Engineer: One arginine stands out at this site: it sits in a loop near the target's C-terminal end, beside a greasy patch, and offers a positive charge to any binder. The target is 5-carboxymethyl-2-hydroxymuconate isomerase from Pseudomonadaceae, and the binder is a nanobody. Both are numbered sequentially along the chain, not by an antibody scheme.
Target: MPHIAIDYTANLAGDLQPLGLPRKLHEAALALGVFPLNGLRTFARAIDHYHVGADTCDEAFIQIQVRIAPGRPEELRQRIVDTLFATAEQALATLIDKRPVGLQLEITEFDRRLTRMAGSLPTA
Starting binder: QVQLVESGGGLVQAGGSLRLSCAASGSISKFDVVGWYRQAPGKQRELVAAIYVGGALYYADSVKGRFTLSRDNAKNTVYLQMNSLKPEDTAVYYCNVESWLEYWGQGTQVTVSS

Predicted complex (target, then binder):
Amino acid sequence: MPHIAIDYTANLAGDLQPLGLPRKLHEAALALGVFPLNGLRTFARAIDHYHVGADTCDEAFIQIQVRIAPGRPEELRQRIVDTLFATAEQALATLIDKRPVGLQLEITEFDRRLTRMAGSLPTA
Amino acid sequence: QVQLVESGGGLVQAGGSLRLSCAASGSISKFDVVGWYRQAPGKQRELVAAIYVGGALYYADSVKGRFTLSRDNAKNTVYLQMNSLKPEDTAVYYCNVESWLEYWGQGTQVTVSS
Repeated sequence: MPHIAIDYTANLAGDLQPLGLPRKLHEAALALGVFPLNGLRTFARAIDHYHVGADTCDEAFIQIQVRIAPGRPEELRQRIVDTLFATAEQALATLIDKRPVGLQLEITEFDRRLTRMAGSLPTA
Repeated sequence: QVQLVESGGGLVQAGGSLRLSCAASGSISKFDVVGWYRQAPGKQRELVAAIYVGGALYYADSVKGRFTLSRDNAKNTVYLQMNSLKPEDTAVYYCNVESWLEYWGQGTQVTVSS
């Protein structure tokens, strides 16, 4: 059930695409072994209207939101956030060295009472 | 669609044992996450034990060493062996399968008396 959503300022689009961040995060989440294979989805989108900081030197930002099912214990949630953040940092290292870019990753739990799902994705 | 039916709950004295079963009406994939949650009155549902992708086992700290999760693929059934039960283990226990959809059983009551 995890959703990995990557929002990035559009001034990064050319630099970010060759780094393969969505695939790298998707693969790292699968490698943790704690998520169902068919329930993982990873999205990335460029944000066209943005302001970052003082807005004086083409500042950019990458915000990663990971939404997971509730109930996993704190130690497991910490392992998930640490692994995915380290993966993002490693994938973005050259970009962060090259230009003014912020990176933030957070985990939240969705509310099962207020979530509905339907469709035809594979189950096996 | 997968339908899940729990059984094996009941009343037991502290220190006793129970074995919960979860029978699935459809196949459970090796790529699914399977587990048991519990919910005590007035509390949120919490994860007790899970079989993760690749067969890795997880147990909540409160049940480690006392509970054992297993599965019988031939019977399409998941088991939770609960030993050394404590009054704090009193809850409704729910079987859960996470694929791209999430499936729940109806719950089975476990009551541990002192």
What meets that arginine at the outset?

Analyst: It is the target's Arg112. In the starting model, the binder's Glu98 and Glu102, both in CDR3, form salt bridges with it, and Glu98 also pairs with the target's Arg72. Every structure here is a computed model, and whether a substitution strengthens, weakens or preserves binding is likewise judged by computation, not measured.

Engineer: The first variant changes two CDR3 residues, p.Glu98Val and p.Trp100Tyr. How does it compare with the starting design?

Analyst: It is inferior by the score, so the starting design remains the working design. Glu98 loses its charge, and with it the means to pair with the target's Arg72 and Arg112. Trp100 lies against the target's Asn38, Met117, Ala118, Gly119 and Leu121. The model places neither new side chain reliably, so the blame can't be divided.

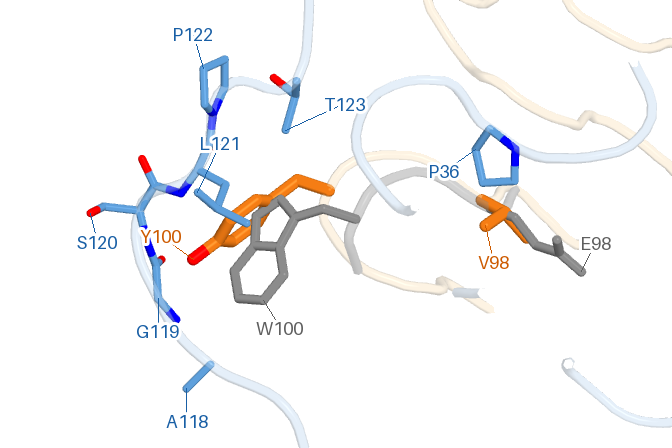
p.Glu98Val and p.Trp100Tyr laid onto the earlier pose, with the old side chains gray, the new ones orange and target residues including Pro36, Gly119 and Leu121 blue. These views use one predicted model apiece and draw its polar contacts as dashes; the description keeps to bonds found in a majority of the models.

Engineer: What about p.Glu102Met alone, also in CDR3?

Analyst: Computed binding goes down, and the substitution is dropped. Glu102 makes a salt bridge with the target's Arg112. Methionine is similar in length but uncharged, so losing that pairing is the likely reason, though the new side chain's position is uncertain.

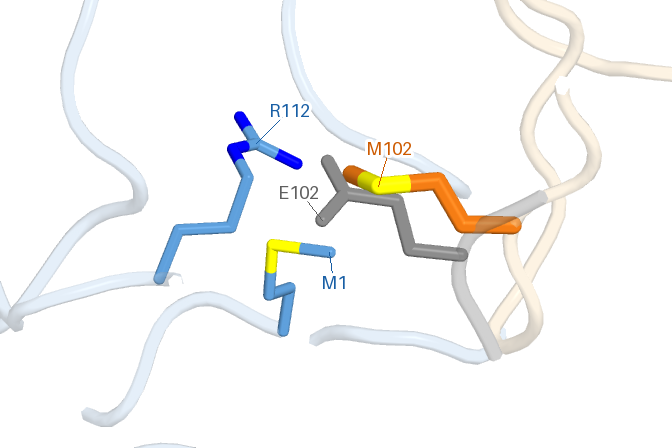
p.Glu102Met beside the target's Met1 and Arg112.

Engineer: Next come p.Val33Lys in CDR1 and p.Ser99Pro in CDR3.

Analyst: Together they are predicted to impair binding, and the working design stands. Val33 nestles against the target's Phe35 and Pro36, a greasy spot where lysine's charge probably fits poorly. Ser99 makes only slight contact with the target. Neither replacement has a dependable modelled position, and the pair isn't separated.

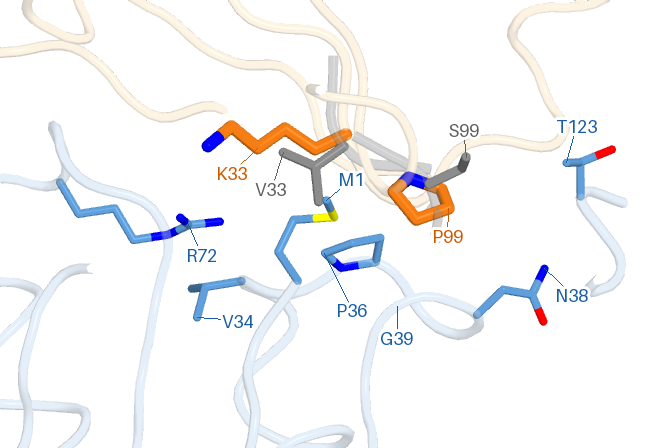
p.Val33Lys and p.Ser99Pro laid onto the earlier pose, near the target's Val34, Pro36, Asn38 and Gly39.

Engineer: Then p.Tyr52Asn in CDR2 with p.Glu98Ile in CDR3?

Analyst: This variant is expected to hurt, and neither substitution is kept. Tyr52 covers the target's Gly33, Val34 and Leu76 with its ring, and asparagine is smaller and more polar. Isoleucine, like valine before it, cannot replace Glu98's salt bridges. Either loss could matter; the model doesn't settle the new contacts.

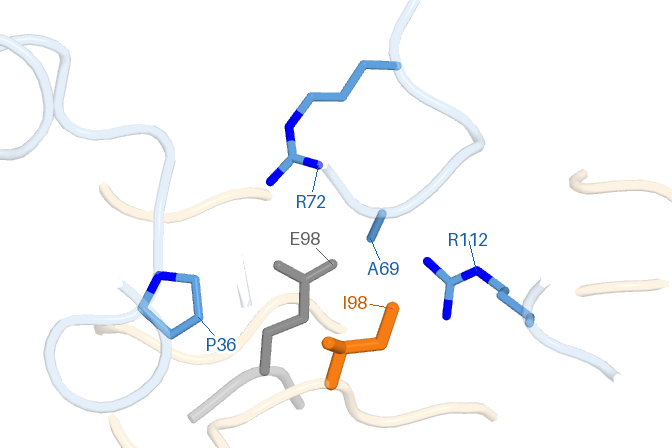
p.Glu98Ile near the target's Pro36, Ala69, Arg72 and Arg112.

Engineer: And p.Trp100Tyr with p.Glu102Gly, both in CDR3?

Analyst: By the score it is inferior, and the working design is unchanged. Glycine has no side chain to pair with the target's Arg112, which plausibly contributes. Trp100's broad contact, plus its hydrogen bond to the backbone of the target's Leu121, is also put at risk. With no reliable view of the new contacts, the shares stay unknown.

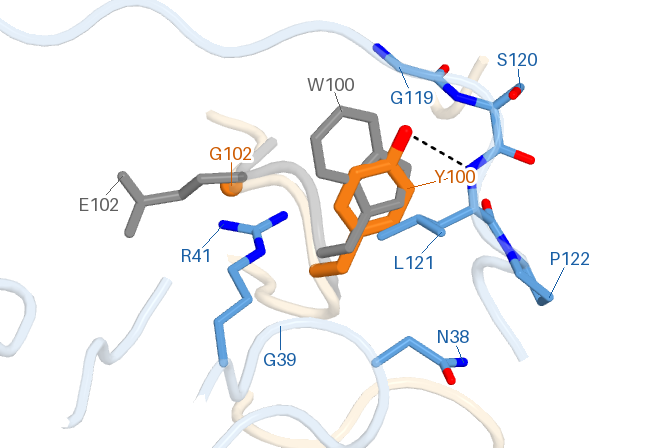
p.Trp100Tyr and p.Glu102Gly near the target's Asn38, Arg41, Gly119 and Leu121.

Engineer: The same CDR3 tryptophan becomes threonine in p.Trp100Thr, with nothing else altered.

Analyst: That one is predicted to improve binding, and it becomes the working design. Thr100 gives up the tryptophan's contacts with the target's Met117, Ala118 and Gly119, but still touches Asn38 and Leu121, adds Thr123, and hydrogen-bonds through its own backbone to Arg41. Nearby, the binder's Leu101 now reaches Ala118 and Glu98 reaches Met1. A smaller side chain may let the loop settle closer.

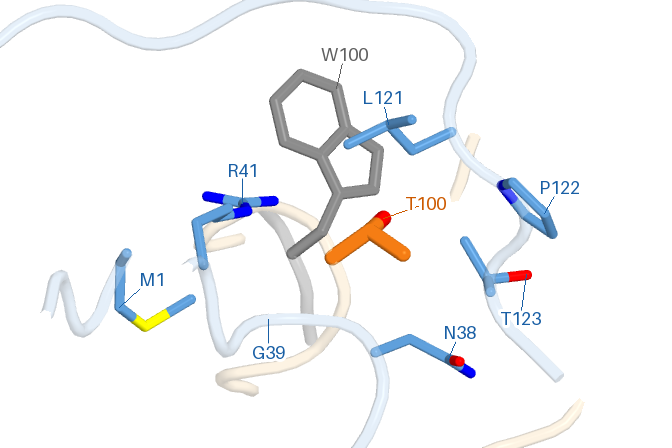
p.Trp100Thr near the target's Asn38, Arg41, Leu121 and Thr123.

Engineer: On that background, p.Glu98Tyr and p.Leu101Gln, again in CDR3?

Analyst: Computed binding goes down by a large margin, so both are discarded. Tyrosine adds an aromatic ring at 98 but no negative charge for the target's Arg72 and Arg112. Leu101 rests on the target's Met117 and Ala118, where glutamine is more polar. The modelled contacts are too uncertain to say which change costs more.

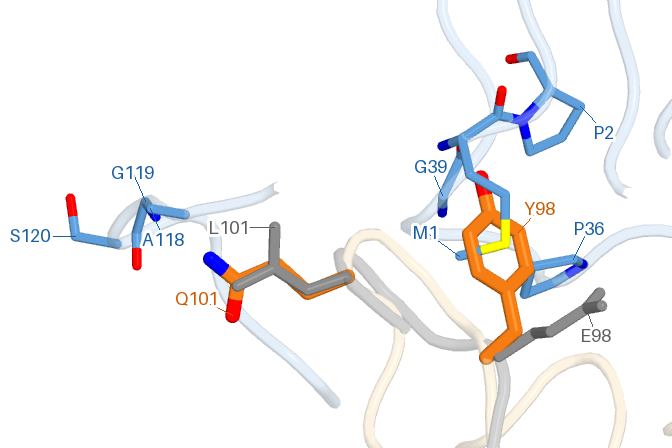
p.Glu98Tyr and p.Leu101Gln laid onto the earlier pose, near the target's Met1, Pro36 and Ala118.

Engineer: Now p.Ala56Ile in CDR2 and p.Glu102Asp in CDR3.

Analyst: The pair is expected to enhance affinity greatly, and both are carried forward. Asp102 keeps the salt bridge with the target's Arg112 and still touches Met1 and Met117. Ile56 only grazes Leu32 and Gly33, where alanine had no lasting contact. The binder's Asp32 also gains a hydrogen bond to the target's Asn38. Perhaps the shorter acid lets the surfaces fit better, but the substitutions arrive together and the credit is shared.

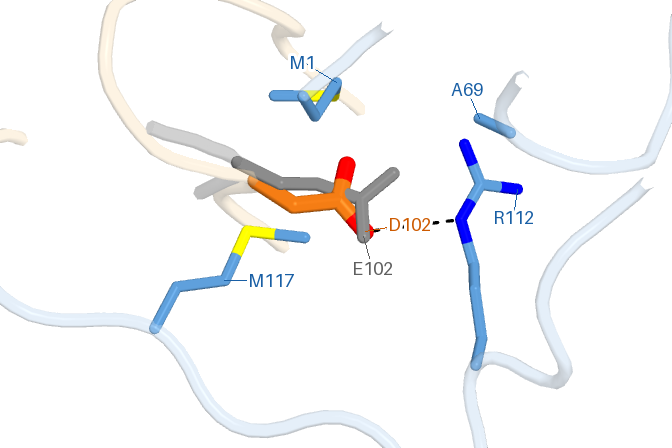
p.Glu102Asp near the target's Met1, Ala69, Arg112 and Met117.

Engineer: What if p.Asp102Glu restores the longer acid while p.Tyr58Trp changes a residue at the edge of CDR2?

Analyst: The variant is predicted to impair binding, and the working design keeps Asp102 and Tyr58. The contacts explain little: Glu102 still pairs with the target's Arg112, and Trp58 still touches Pro73, as tyrosine did. The visible loss is the hydrogen bond between the binder's Asp32 and the target's Asn38. Neither substitution can be singled out.

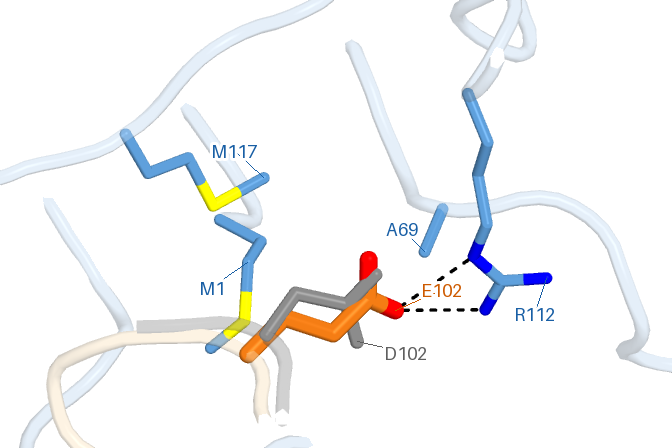
p.Asp102Glu near the target's Met1, Ala69, Arg112 and Met117.

Engineer: Consider p.Tyr58Trp again, this time with p.Tyr52Ser in CDR2.

Analyst: This combination is superior by the score and becomes the working design. Trp58 now spreads over the target's Val34, Arg72, Pro73 and Leu76, taking over the contacts with Val34 and Leu76 that Tyr52 had. Ser52 instead hydrogen-bonds to the backbone of Gly33. The binder's Val53 loses its contact with Gly33, while Tyr37 gains a hydrogen bond to the backbone of Pro70. A large aromatic at 58 may work best with a small neighbor at 52, though the two aren't tested apart here.

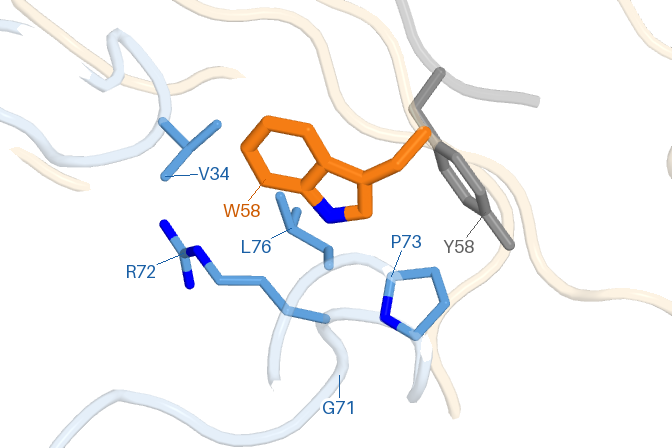
p.Tyr58Trp near the target's Val34, Arg72, Pro73 and Leu76.

Engineer: Two serines become tyrosines next: p.Ser29Tyr in CDR1 and p.Ser99Tyr in CDR3.

Analyst: Binding is predicted to suffer badly, and both serines stay. Ser29 hydrogen-bonds to the backbone of the target's Ala124; Tyr29 has no lasting contact. Tyr99 touches the target's Asn38 and Thr123 and keeps the backbone pairing with Gly39, yet the binder's Tyr37 loses its bond to Pro70. Extra bulk may disturb the fit, but the contacts don't show which tyrosine is responsible.

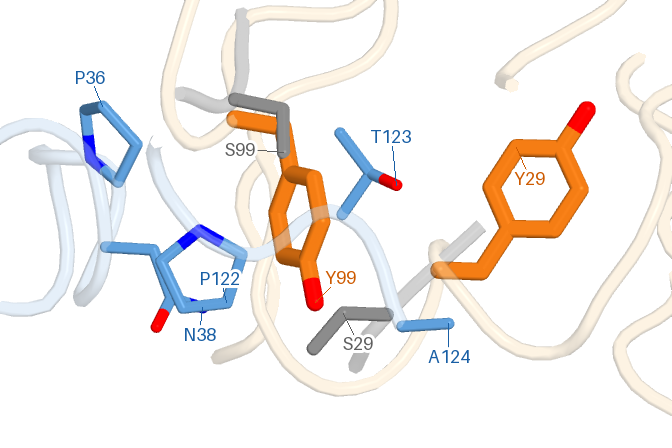
p.Ser29Tyr and p.Ser99Tyr near the target's Asn38, Thr123 and Ala124.

Engineer: How about a single, conservative substitution in CDR1, p.Val33Leu?

Analyst: It is expected to reduce affinity substantially, so valine remains. Leu33 keeps the target's Pro36 but loses Phe35, and the binder's Tyr37 again gives up its hydrogen bond to Pro70. Both side chains are greasy, so leucine's larger size is the likelier problem.

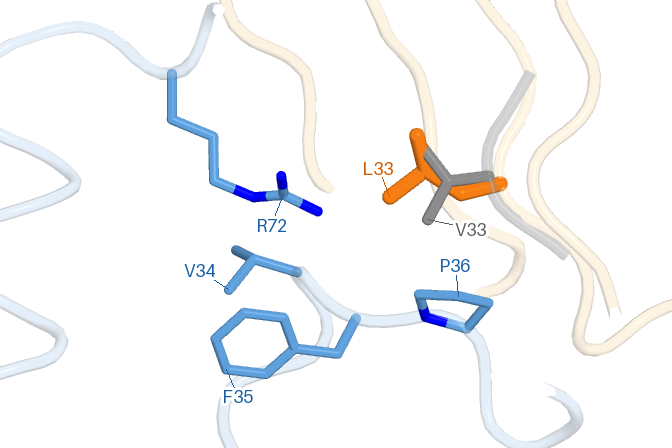
p.Val33Leu near the target's Phe35, Pro36 and Arg72.

Engineer: And p.Trp58Met alongside p.Ser99Tyr?

Analyst: The score marks it as far inferior, and the working design holds. Trp58 covers the target's Val34, Arg72, Pro73 and Leu76. Methionine is greasy but lacks the broad aromatic face, which may matter. Tyr99 also appears in another poor variant, so the cause stays shared, with no dependable new contacts to consult.

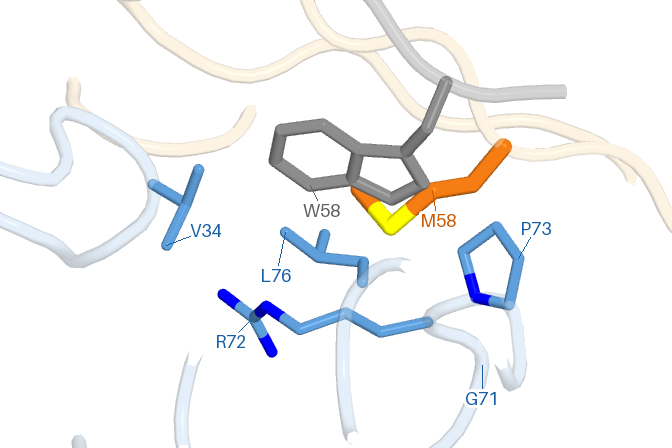
p.Trp58Met near the target's Val34, Arg72, Pro73 and Leu76.

Engineer: Next, p.Trp58Arg with p.Glu98Asp.

Analyst: Computed binding drops sharply, and neither is retained. Arg58 would bring positive charge close to the target's own Arg72, a probable source of repulsion. Asp98 keeps the negative charge but is shorter than glutamate. Because the model is unsure of both, this variant cannot tell whether aspartate alone would serve at 98.

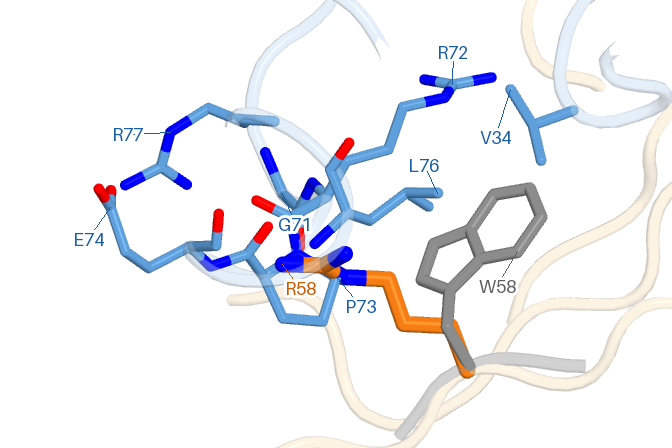
p.Trp58Arg laid onto the earlier pose, near the target's Arg72, Pro73, Leu76 and Arg77.

Engineer: Then p.Val33Ser in CDR1 and p.Ser52Asp in CDR2?

Analyst: Together they are expected to hurt a great deal, and the working design is untouched. Serine is smaller and more polar than valine, a weak match for the target's Phe35 and Pro36. Asp52 puts a charge where Ser52 makes a neutral hydrogen bond to the backbone of Gly33. The modelled contacts are unreliable and the effects unseparated.

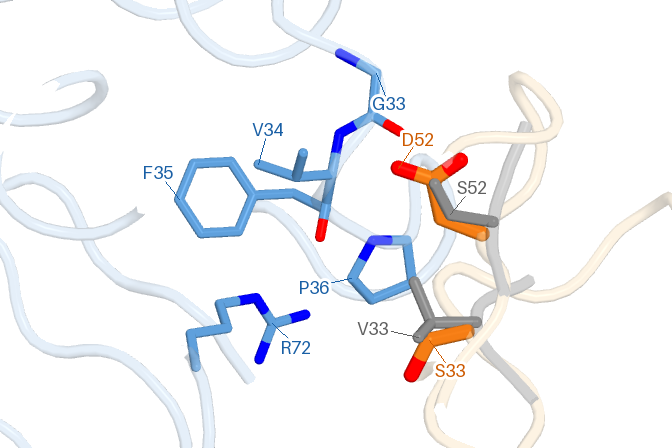
p.Val33Ser and p.Ser52Asp laid onto the earlier pose, near the target's Gly33, Phe35 and Pro36.

Engineer: A charge reversal in CDR3, p.Glu98Arg, comes by itself.

Analyst: This is predicted to impair binding severely, so Glu98 stays. It forms salt bridges with the target's Arg72 and Arg112, and arginine would set like charge against both. Repulsion is the natural inference, even without a firm position for the new side chain.

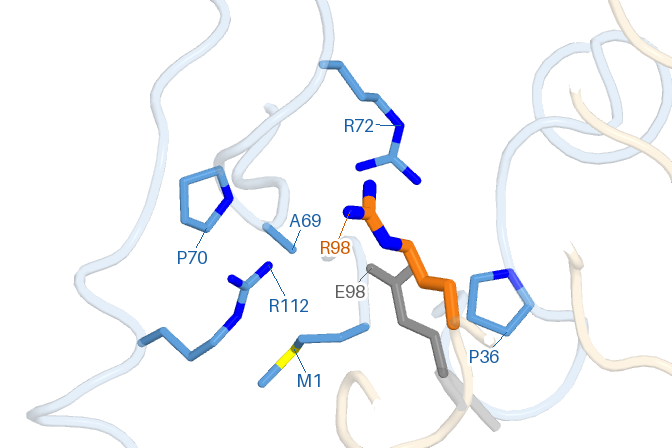
p.Glu98Arg near the target's Pro36, Arg72 and Arg112.

Engineer: What of p.Val33Lys with p.Thr100Ile?

Analyst: Far inferior by the score; both are rejected. Lysine again brings charge to the greasy spot formed by the target's Phe35 and Pro36. Thr100 touches Asn38 and Leu121, and isoleucine has no hydroxyl and is bulkier. The new contacts can't be trusted, so the damage isn't assigned to either.

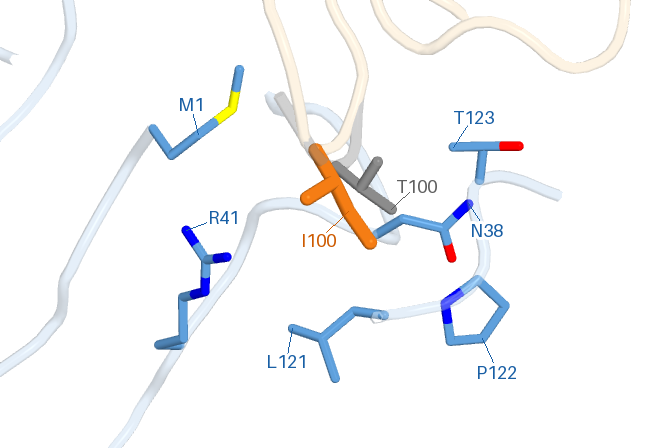
p.Thr100Ile near the target's Asn38, Arg41, Leu121 and Thr123.

Engineer: And p.Ile56Val in CDR2 with p.Asn96Asp in CDR3?

Analyst: Affinity is expected to fall greatly, and the working design is retained. That is surprising, since Asp96 gains a salt bridge with the target's Arg112. But three of the binder's hydrogen bonds vanish: Ser29 to Ala124, Asp32 to Asn38 and Tyr37 to Pro70. Val56 also shifts from Gly33 to Val34. One more ion pair apparently doesn't make up for those losses, though the contacts don't say which substitution causes them.

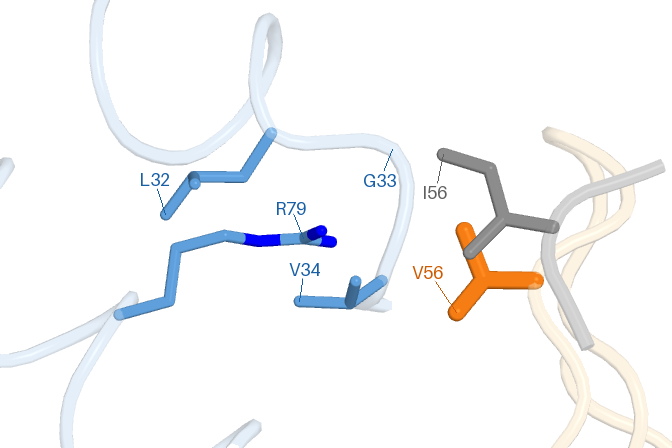
p.Ile56Val near the target's Leu32, Gly33 and Val34.

Engineer: Which design is best overall?

Analyst: The one carrying p.Tyr52Ser, p.Ala56Ile, p.Tyr58Trp, p.Trp100Thr and p.Glu102Asp. It is predicted to bind far better than the starting design; whether it truly binds is unknown.
Final binder: QVQLVESGGGLVQAGGSLRLSCAASGSISKFDVVGWYRQAPGKQRELVAAISVGGILWYADSVKGRFTLSRDNAKNTVYLQMNSLKPEDTAVYYCNVESTLDYWGQGTQVTVSS

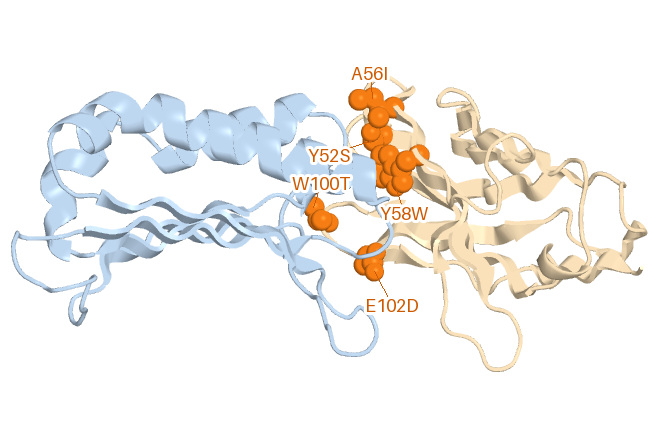
The whole final complex, target pale blue and binder pale orange, with the side chains that differ from the start as orange spheres.

Engineer: What does this target want from a binder?

Analyst: The predictions favor negative charge facing the target's Arg72 and Arg112. Glutamate at binder position 98 is the safest choice: reversing its charge alone scores far worse, and every other replacement there fails, though in company. At 102 an acid is favored, with aspartate in the best design; methionine alone loses.

Position 33 wants a compact, greasy side chain against Phe35 and Pro36. Valine outscores leucine directly, while lysine and serine appear only in losing pairs. Position 100 favors threonine over tryptophan. In CDR2, the best design combines tryptophan at 58, small, neutral serine at 52 and isoleucine at 56, but those gains come from paired substitutions. Serines at 29 and 99 look worth keeping, with the same caution.

What to avoid is positive charge near the two arginines, polar or charged groups against the greasy patch, and added bulk where the fit is already close. A new salt bridge is no guarantee either, if the surrounding hydrogen bonds are lost.